# A nanobody against a putative STAS domain protein

Target sequence: MAQINKSDSRWDIDGDITIAQTQALLVEGNTMPMSGSLLIDFSKVSHVDTASISLMFEWLRQAQDKKCDLRFSNFPKNLLSLLALYGVTDLIPSN

Starting nanobody sequence: QVQLVESGGGLVQPGRSLRLSCAASGYISSIDAVAWYRQAPGKQRELVASIFPFGVTGYADSVKGRFTISRDNGKNTVYLQMNSLKPEDTAVYYCNVPEKDYWGQGTQVTVSS

The two are predicted to dock like this:
């Protein structure tokens, strides 16, 4: 399972970001405002697959529409590997 | 195991269009991301475009606005629409599922007057 723990200017993702969880995370994120700056932290993420990349791009699209400065932090090593395999590391703003 | 077969390459004049297809034979999951790469003679293979679950796409800067990647899940096929082709686009084009290291044999695209 996965969930978003929201605090000021920060979402902490807890759990797995795989295809099974992606739609639930999108629905949960849609209940939360994006404005100003937002940091999405992956330090508690357990498992990832290519759906994780899809989720990140969708959140980036939403942030661009809403003029939100979105960045990501603390990627697990396997997510970094997936980003490199698909050649999209430079498209993901991170700390 | 998945076998990937590229098709649609050929010789075209600059400014023309081609549509490449990548058909999967065997097992391919709807959750797999698919990418197109290209390799020109004497150069390293480079990413061209990628498509992720739920239709999210990415493109190399050199092809943005000219190329479109798309996916037909009903046909288990990924397409690369290449418009406004330039001689610099000449290469062998490969489709691939990078997470699973599945590659096709490639299709040649040659853009020349």
């Amino acid at each position: 399972m996965a969930q978003i723990n929201k605090s000021d200017s920060r979402w902490d993702i807890d759990g797995d970001i795989t295809i099974a969880q992606t739609q639930a995370l999108l629905v949960e994120g849609n209940t939360m405002p994006m404005s100003g700056s937002l940091l999405i932290d992956f330090s508690k993420v357990s498992h990832v697959d290519t759906a994780s990349i899809s989720l990140m791009f969708e959140w980036l699209r939403q942030a661009q529409d809403k003029k939100c400065d979105l960045r990501f932090s603390n990627f697990p090593k396997n997510l970094l590997s997936l980003l490199a395999l698909y050649g999209v590391t430079d498209l993901i703003p991170s700390n | 195991q998945v076998q990937l077969v590229e098709s649609g390459g050929g010789l075209v004049q600059p400014g023309r269009s081609l549509r490449l297809s990548c058909a999967a034979s065997g097992y391919i999951s709807s959750i797999d991301a698919v990418a197109w790469y290209r390799q020109a003679p004497g150069k390293q293979r480079e990413l061209v475009a990628s498509i992720f679950p739920f239709g999210v796409t990415g493109y190399a800067d050199s092809v943005k606005g000219r190329f479109t990647i798309s996916r037909d899940n009903g046909k288990n096929t990924v397409y690369l629409q290449m418009n406004s082709l330039k001689p610099e686009d000449t290469a062998v084009y490969y489709c691939n599922v990078p997470e699973k290291d599945y590659w096709g044999q490639g299709t040649q695209v040659t853009v020349s007057s």

The target is a putative STAS domain-containing protein from Methylophilaceae, and the sequence may cover just one domain of it. The site is mostly helical and largely hydrophobic. In the starting design, the nanobody's CDR1 lies against target I19, T50 and Y86. CDR2 reaches target I19, T22 and Q23, the stretch from T50 to F57, and Y86 and V88, while CDR3 meets target L82, L85 and Y86.

Every structure and every effect on binding described here comes from a computer prediction, not from measurement. Residues are numbered sequentially along each chain, without an antibody numbering scheme, and belong to the nanobody unless marked as the target's. Each round is compared with the parent sequence, the best design up to that point.

## The loops around target Y86

Round 1. What does A35I, in CDR1, do to the complex?

Prediction: It is predicted to bind worse. A35 has no steady contact with the target, and the isoleucine variant cannot be placed with confidence. A branched side chain may crowd neighbouring residues, but the contacts offer no explanation. The starting design remains the parent sequence.

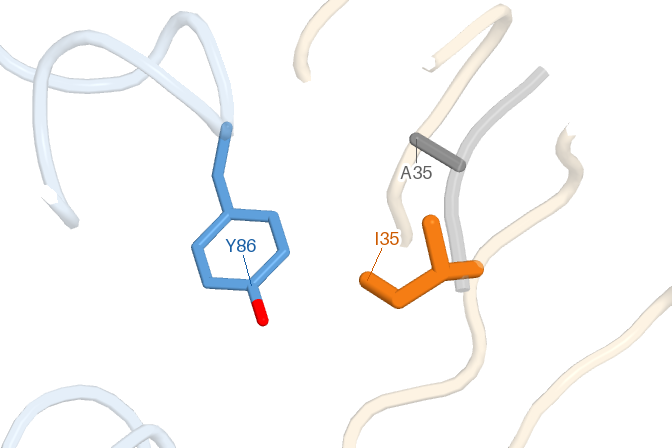
A35I near target Y86, with the old side chain in gray, the new one in orange and the target's residues in blue. Each close-up shows one of several predicted models, with close polar atoms joined by dashes; some don't hold up in repeat predictions, and the text doesn't count them.

Round 2. What happens with F52S, in CDR2?

Prediction: The predicted effect is strongly negative. The F52 ring packs against target I53, F57, Y86 and V88, whereas the serine variant has no reliable binding pose. A small polar side chain probably leaves this hydrophobic patch unfilled. F52 stays.

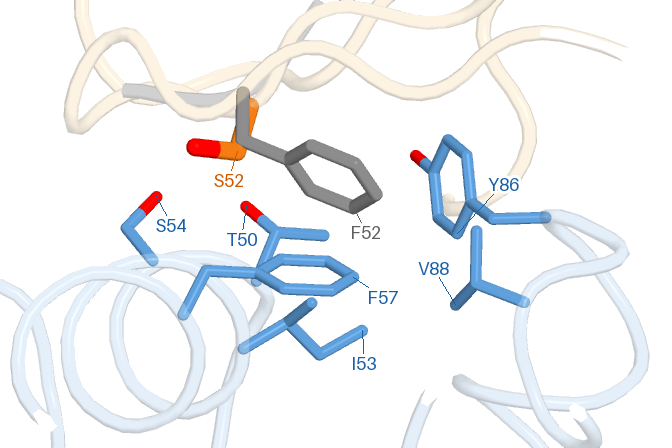
F52S, laid onto the parent's pose, with target T50, I53, S54, F57, Y86 and V88.

Round 3. How do D32R in CDR1 and F52L and P53I in CDR2 fare together?

Prediction: The variant is predicted to bind much worse, and its position on the target is uncertain. In the parent, D32 only grazes target T50 and F52 fills the hydrophobic patch. P53 rests on target T50 and A51, with a backbone hydrogen bond to target S54. A reversed charge, a lost aromatic ring and a loosened backbone could each contribute. None is kept.

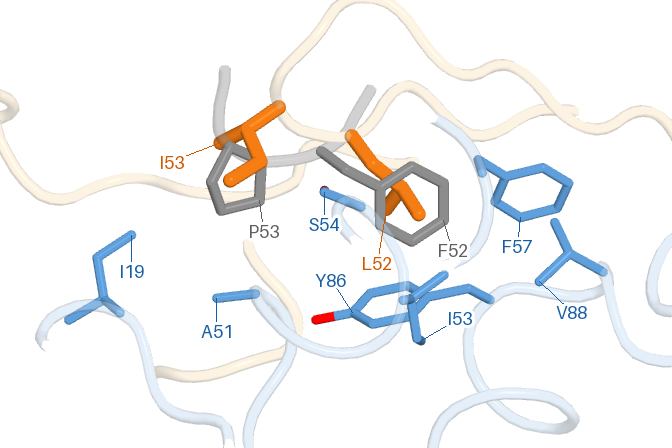
F52L and P53I with target I19, A51, I53, S54, F57, Y86 and V88.

Round 4. What comes of D32E, P53D and P98L, one in each CDR?

Prediction: The set is predicted to be deleterious, with no dependable pose. D32E only lengthens an acidic side chain, but the other substitutions remove prolines that touch the target, P53 at target T50 and A51 and P98 at target L85 and Y86. Proline restricts the backbone, so both loops may lose some of their shape. The effects cannot be separated, and the parent is unchanged.

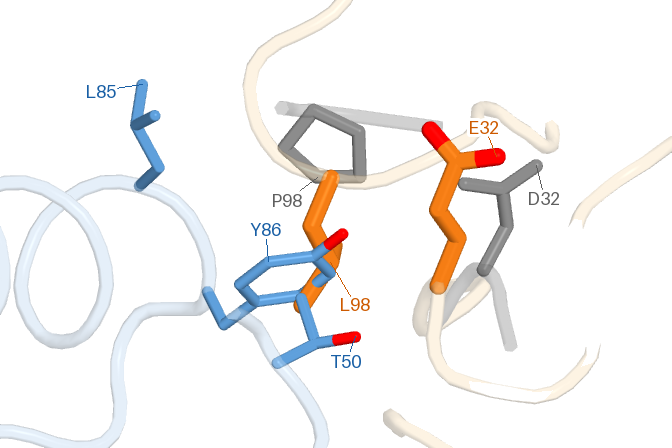
P98L and D32E, laid onto the parent's pose, with target T50, L85 and Y86.

## CDR1 and CDR2

Round 5. What is the effect of I31V in CDR1 with S50P and G58V in CDR2?

Prediction: The combination is predicted to bind better. V31 retains isoleucine's packing on target I19 and its backbone hydrogen bond to target T50, and also touches target D49. S50 brushes target Y86 and V88, and P50 brushes only Y86. G58 has no steady contact, whereas V58 packs against target F57, V88 and L91.

This added hydrophobic contact is a plausible source of the gain, although no variant tests it alone. The gain comes despite A33 losing its packing on target T50 and framework Y37 losing a hydrogen bond to the backbone of target L85. All three substitutions enter the parent sequence.

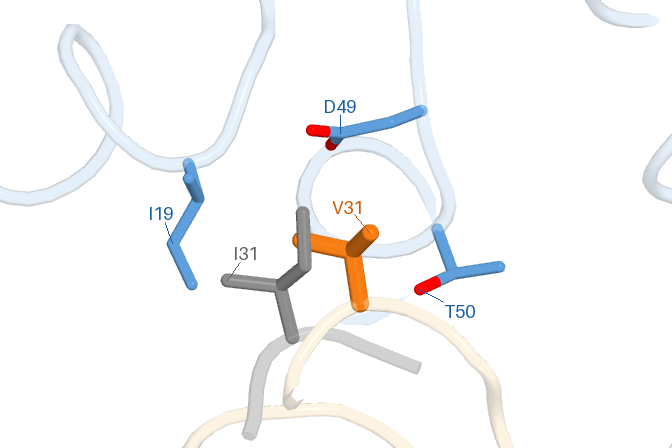
I31V with target I19, D49 and T50.

Round 6. How does the complex respond to F52D?

Prediction: It is predicted to be greatly destabilized. In the current parent, F52 sits against target I53, Y86 and V88, and with aspartate no convincing pose emerges. Burying a carboxylate among these side chains would probably cost its hydration with little in return. The substitution is dropped.

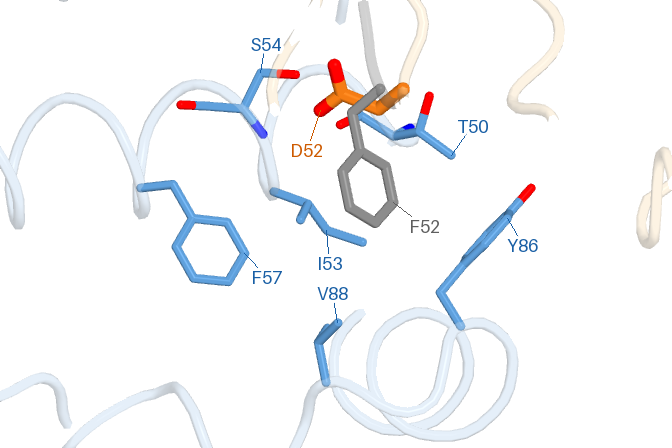
F52D, laid onto the parent's pose, with target T50, I53, S54, F57, Y86 and V88.

Round 7. What follows from S30V and A33H in CDR1 plus F54S in CDR2?

Prediction: The predicted effect is negative and large, and the binding pose is unresolved. In the parent, S30 scarcely reaches target I19, A33 packs on target Y86, and F54 covers target I19 and T22. Histidine may be too bulky at 33, and serine gives up the ring at 54, but neither can be singled out. The parent stays as it is.

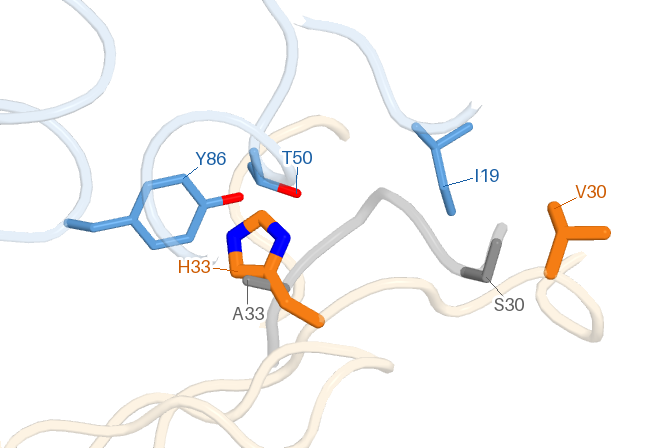
A33H and S30V, laid onto the parent's pose, with target I19, T50 and Y86.

Round 8. What do V31F in CDR1 and F52W and T57M in CDR2 do as a group?

Prediction: They are predicted to be highly deleterious, leaving no trustworthy pose. All three enlarge a side chain. T57 has no steady contact, but V31 already fits against target I19 and D49, and F52 against target I53, Y86 and V88. Larger rings could overfill either place. None is carried forward.

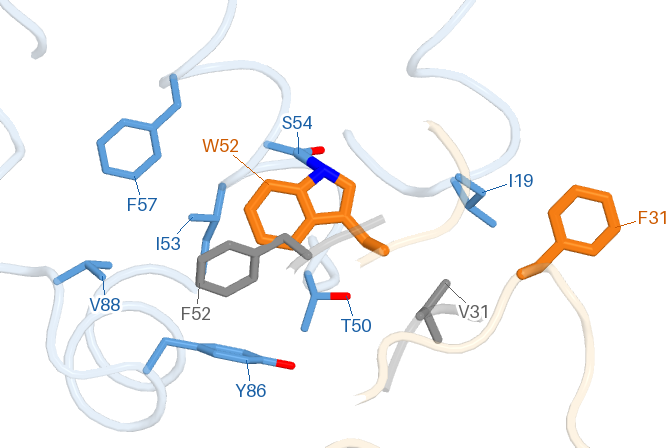
F52W and V31F with target I19, T50, I53, S54, F57, Y86 and V88.

Round 9. What does A33L do on its own?

Prediction: It is predicted to bind much worse. The A33 methyl group lies against target Y86, and the leucine variant is not confidently docked. Together with the histidine variant in round 7, this suggests there is room for only a small side chain. Alanine is retained.

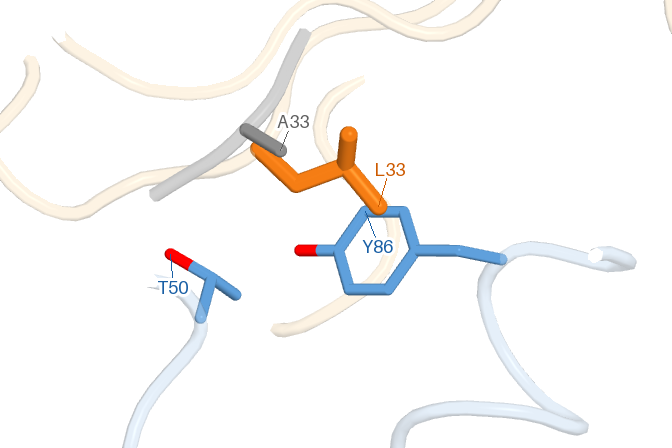
A33L, laid onto the parent's pose, with target T50 and Y86.

## Across the three loops

Round 10. How does V56Q, in CDR2, change binding?

Prediction: It is predicted to destabilize the complex. Like valine, glutamine packs on target S54 and F57, and it adds hydrogen bonds to S54, including its backbone. Elsewhere, A33 gains target T50, F52 gains target F57, and a backbone hydrogen bond to target S54 shifts from P53 to F54. Meanwhile V31 loses target D49, and E99 stops packing on target Y86.

The new hydrogen bonds may not repay this rearrangement and the cost of taking a polar amide out of water. V56 stays.

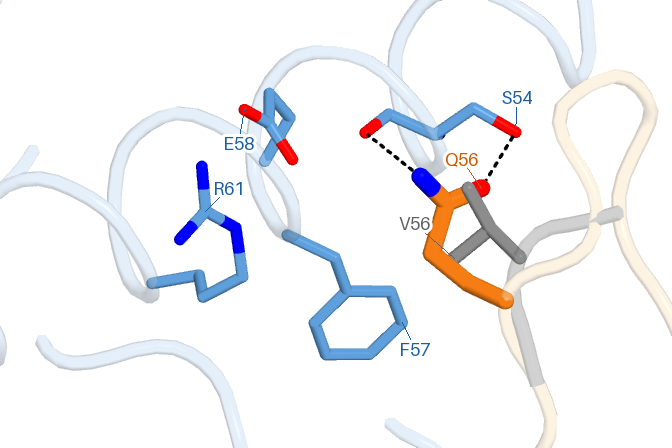
V56Q with target S54, F57, E58 and R61.

Round 11. What about V31M, F52V and E99M, spread over the three CDRs?

Prediction: The variant is predicted to bind far worse and has no well-defined pose. E99 in the parent packs along target L82, L85 and Y86 and hydrogen-bonds to Y86, a bond that methionine is poorly suited to replace. V31M lengthens the side chain at target I19, and F52V removes the ring from the hydrophobic patch. The loss of F52 could be enough by itself, so little is learned about 31 or 99. All are discarded.

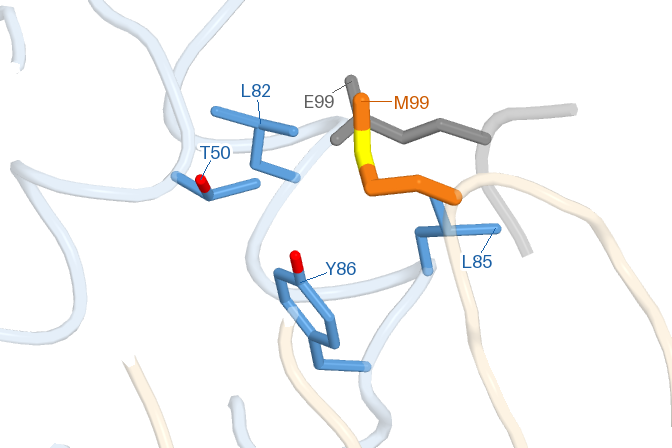
E99M with target T50, L82, L85 and Y86.

Round 12. What is the effect of I28L, in CDR1?

Prediction: It is predicted to be strongly beneficial. Neither isoleucine nor leucine makes a steady contact with the target, and the only difference at the interface is that A33 packs on target T50 again. Moving the side chain's branch point may help CDR1 settle into its bound shape, but the contacts do not account for so large an effect. L28 joins the parent sequence.

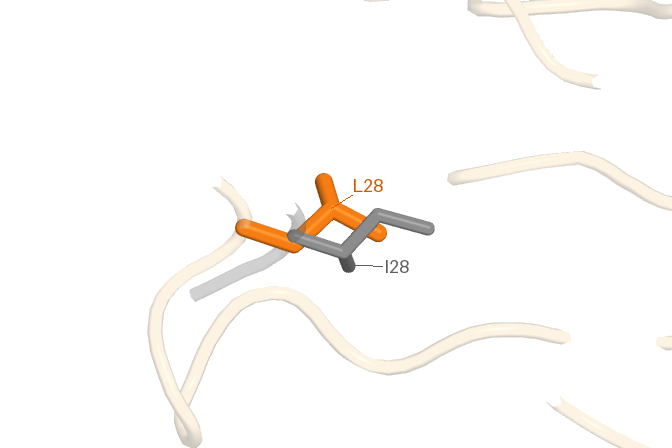
I28L, with no target residue close enough to be drawn.

## CDR3 and CDR2 beside target Y86

Round 13. What does P98M do in CDR3?

Prediction: The predicted effect is strongly negative. P98 nestles against target L85 and Y86, while the methionine variant cannot be positioned reliably. Methionine is hydrophobic too, as is the leucine tried in round 4, so proline's compact ring or its backbone constraint is probably what matters. P98 is kept.

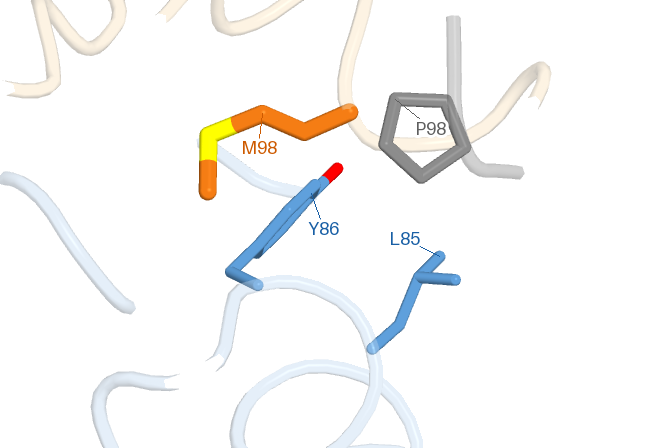
P98M with target L85 and Y86.

Round 14. How does F52M fare?

Prediction: It is predicted to destabilize the complex greatly. The packing of F52 on target I53, Y86 and V88 gives way to an uncertain pose. A flexible nonpolar chain apparently cannot stand in for a rigid, flat ring. The parent is unchanged.

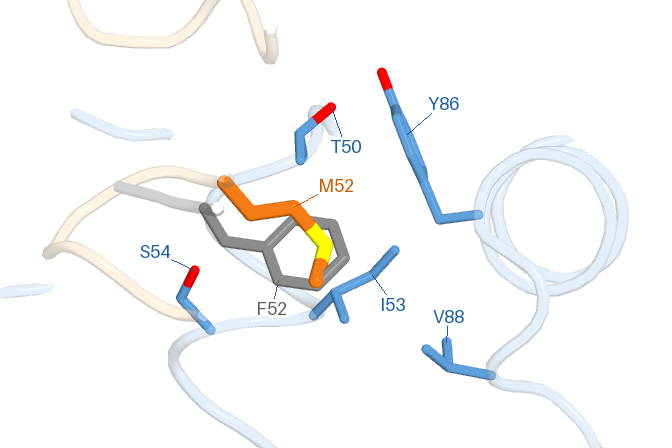
F52M with target T50, I53, S54, Y86 and V88.

Round 15. And what happens with F52A?

Prediction: It is predicted to bind much worse, again without a dependable pose. Alanine removes the ring without adding a polar group, which suggests that losing the packing on target I53, Y86 and V88 is damaging in itself. Phenylalanine remains.

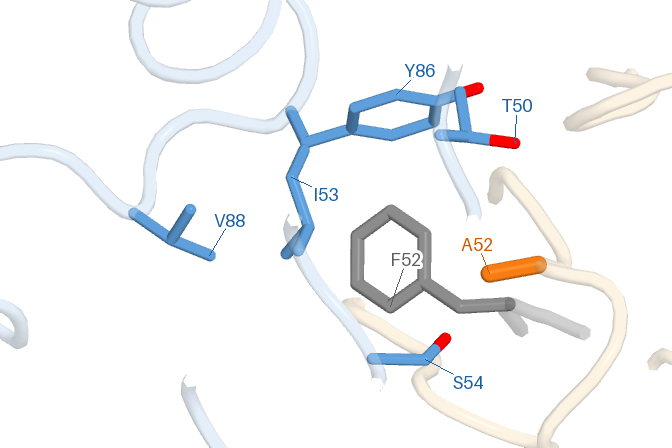
F52A with target T50, I53, S54, Y86 and V88.

Round 16. What results from P50F, in CDR2?

Prediction: It is predicted to be highly deleterious. Where proline only skims target Y86, phenylalanine packs on target Y86 and V88. F52 also gains packing on target T50, and E99 a hydrogen bond to it. However, V31 loses target D49 and its backbone hydrogen bond to target T50, and A33 loses its packing on T50. The bulky ring seems to win local contact by displacing CDR1. P50 stays.

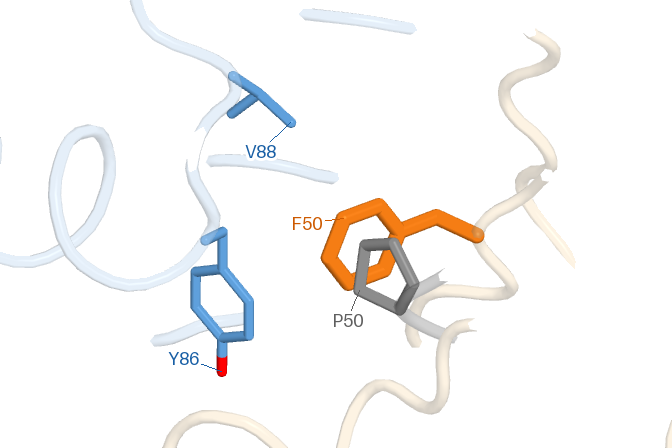
P50F with target Y86 and V88.

Round 17. What does F52L do by itself?

Prediction: The variant is predicted to bind much worse. Leucine still packs on target I53 and Y86, but touches target T50 in place of V88. Elsewhere, A33 loses target T50, V58 loses target L91, and E99 loses target L85. Leucine appears to fill the patch differently enough to loosen all three loops, and it is not adopted.

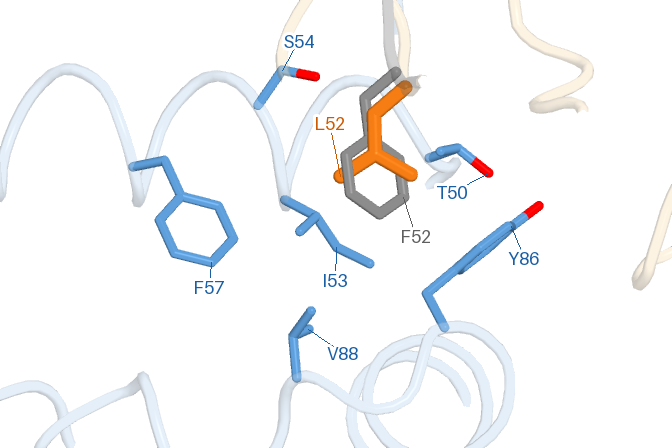
F52L with target T50, I53, S54, F57, Y86 and V88.

## The whole interface

The best design overall is the one from round 12, carrying I28L, I31V, S50P and G58V. It is predicted to bind much better than the starting nanobody, and its interface is modelled with confidence.

Final sequence: QVQLVESGGGLVQPGRSLRLSCAASGYLSSVDAVAWYRQAPGKQRELVAPIFPFGVTVYADSVKGRFTISRDNGKNTVYLQMNSLKPEDTAVYYCNVPEKDYWGQGTQVTVSS

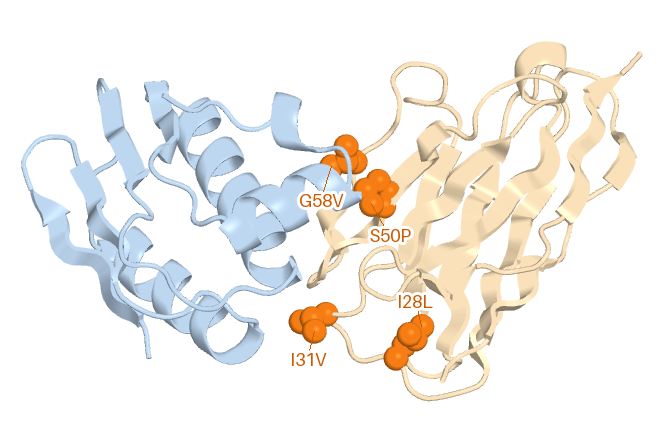
The whole final complex, with the target in pale blue, the nanobody in pale orange and the side chains that differ from the start as orange spheres.

What does this target want from a binder?

The predictions favor a closely fitted hydrophobic surface around target Y86. The clearest preference is for phenylalanine at 52, against target I53, Y86 and V88. Serine, aspartate, alanine, methionine and leucine are each predicted to be much worse there. Beside target Y86, the predictions also favor a small residue at 33, proline at 98, and a compact residue at 50 that leaves CDR1 against target T50.

Further out, they favor valine at 56 on target S54 and F57. Valine at 58, on target F57, V88 and L91, and valine at 31, on target I19 and D49, are supported as part of a set with P50. P53 on target T50 and A51, F54 on target I19 and T22, and E99 along target L82, L85 and Y86 complete the interface, though none is varied alone. Leucine is favored over isoleucine at 28, even without a steady target contact.

The predictions argue against extra bulk at 33, 35 and 50, against replacing F52 or P98, and against new packing or hydrogen bonds that come at the expense of the neighbouring loops' fit.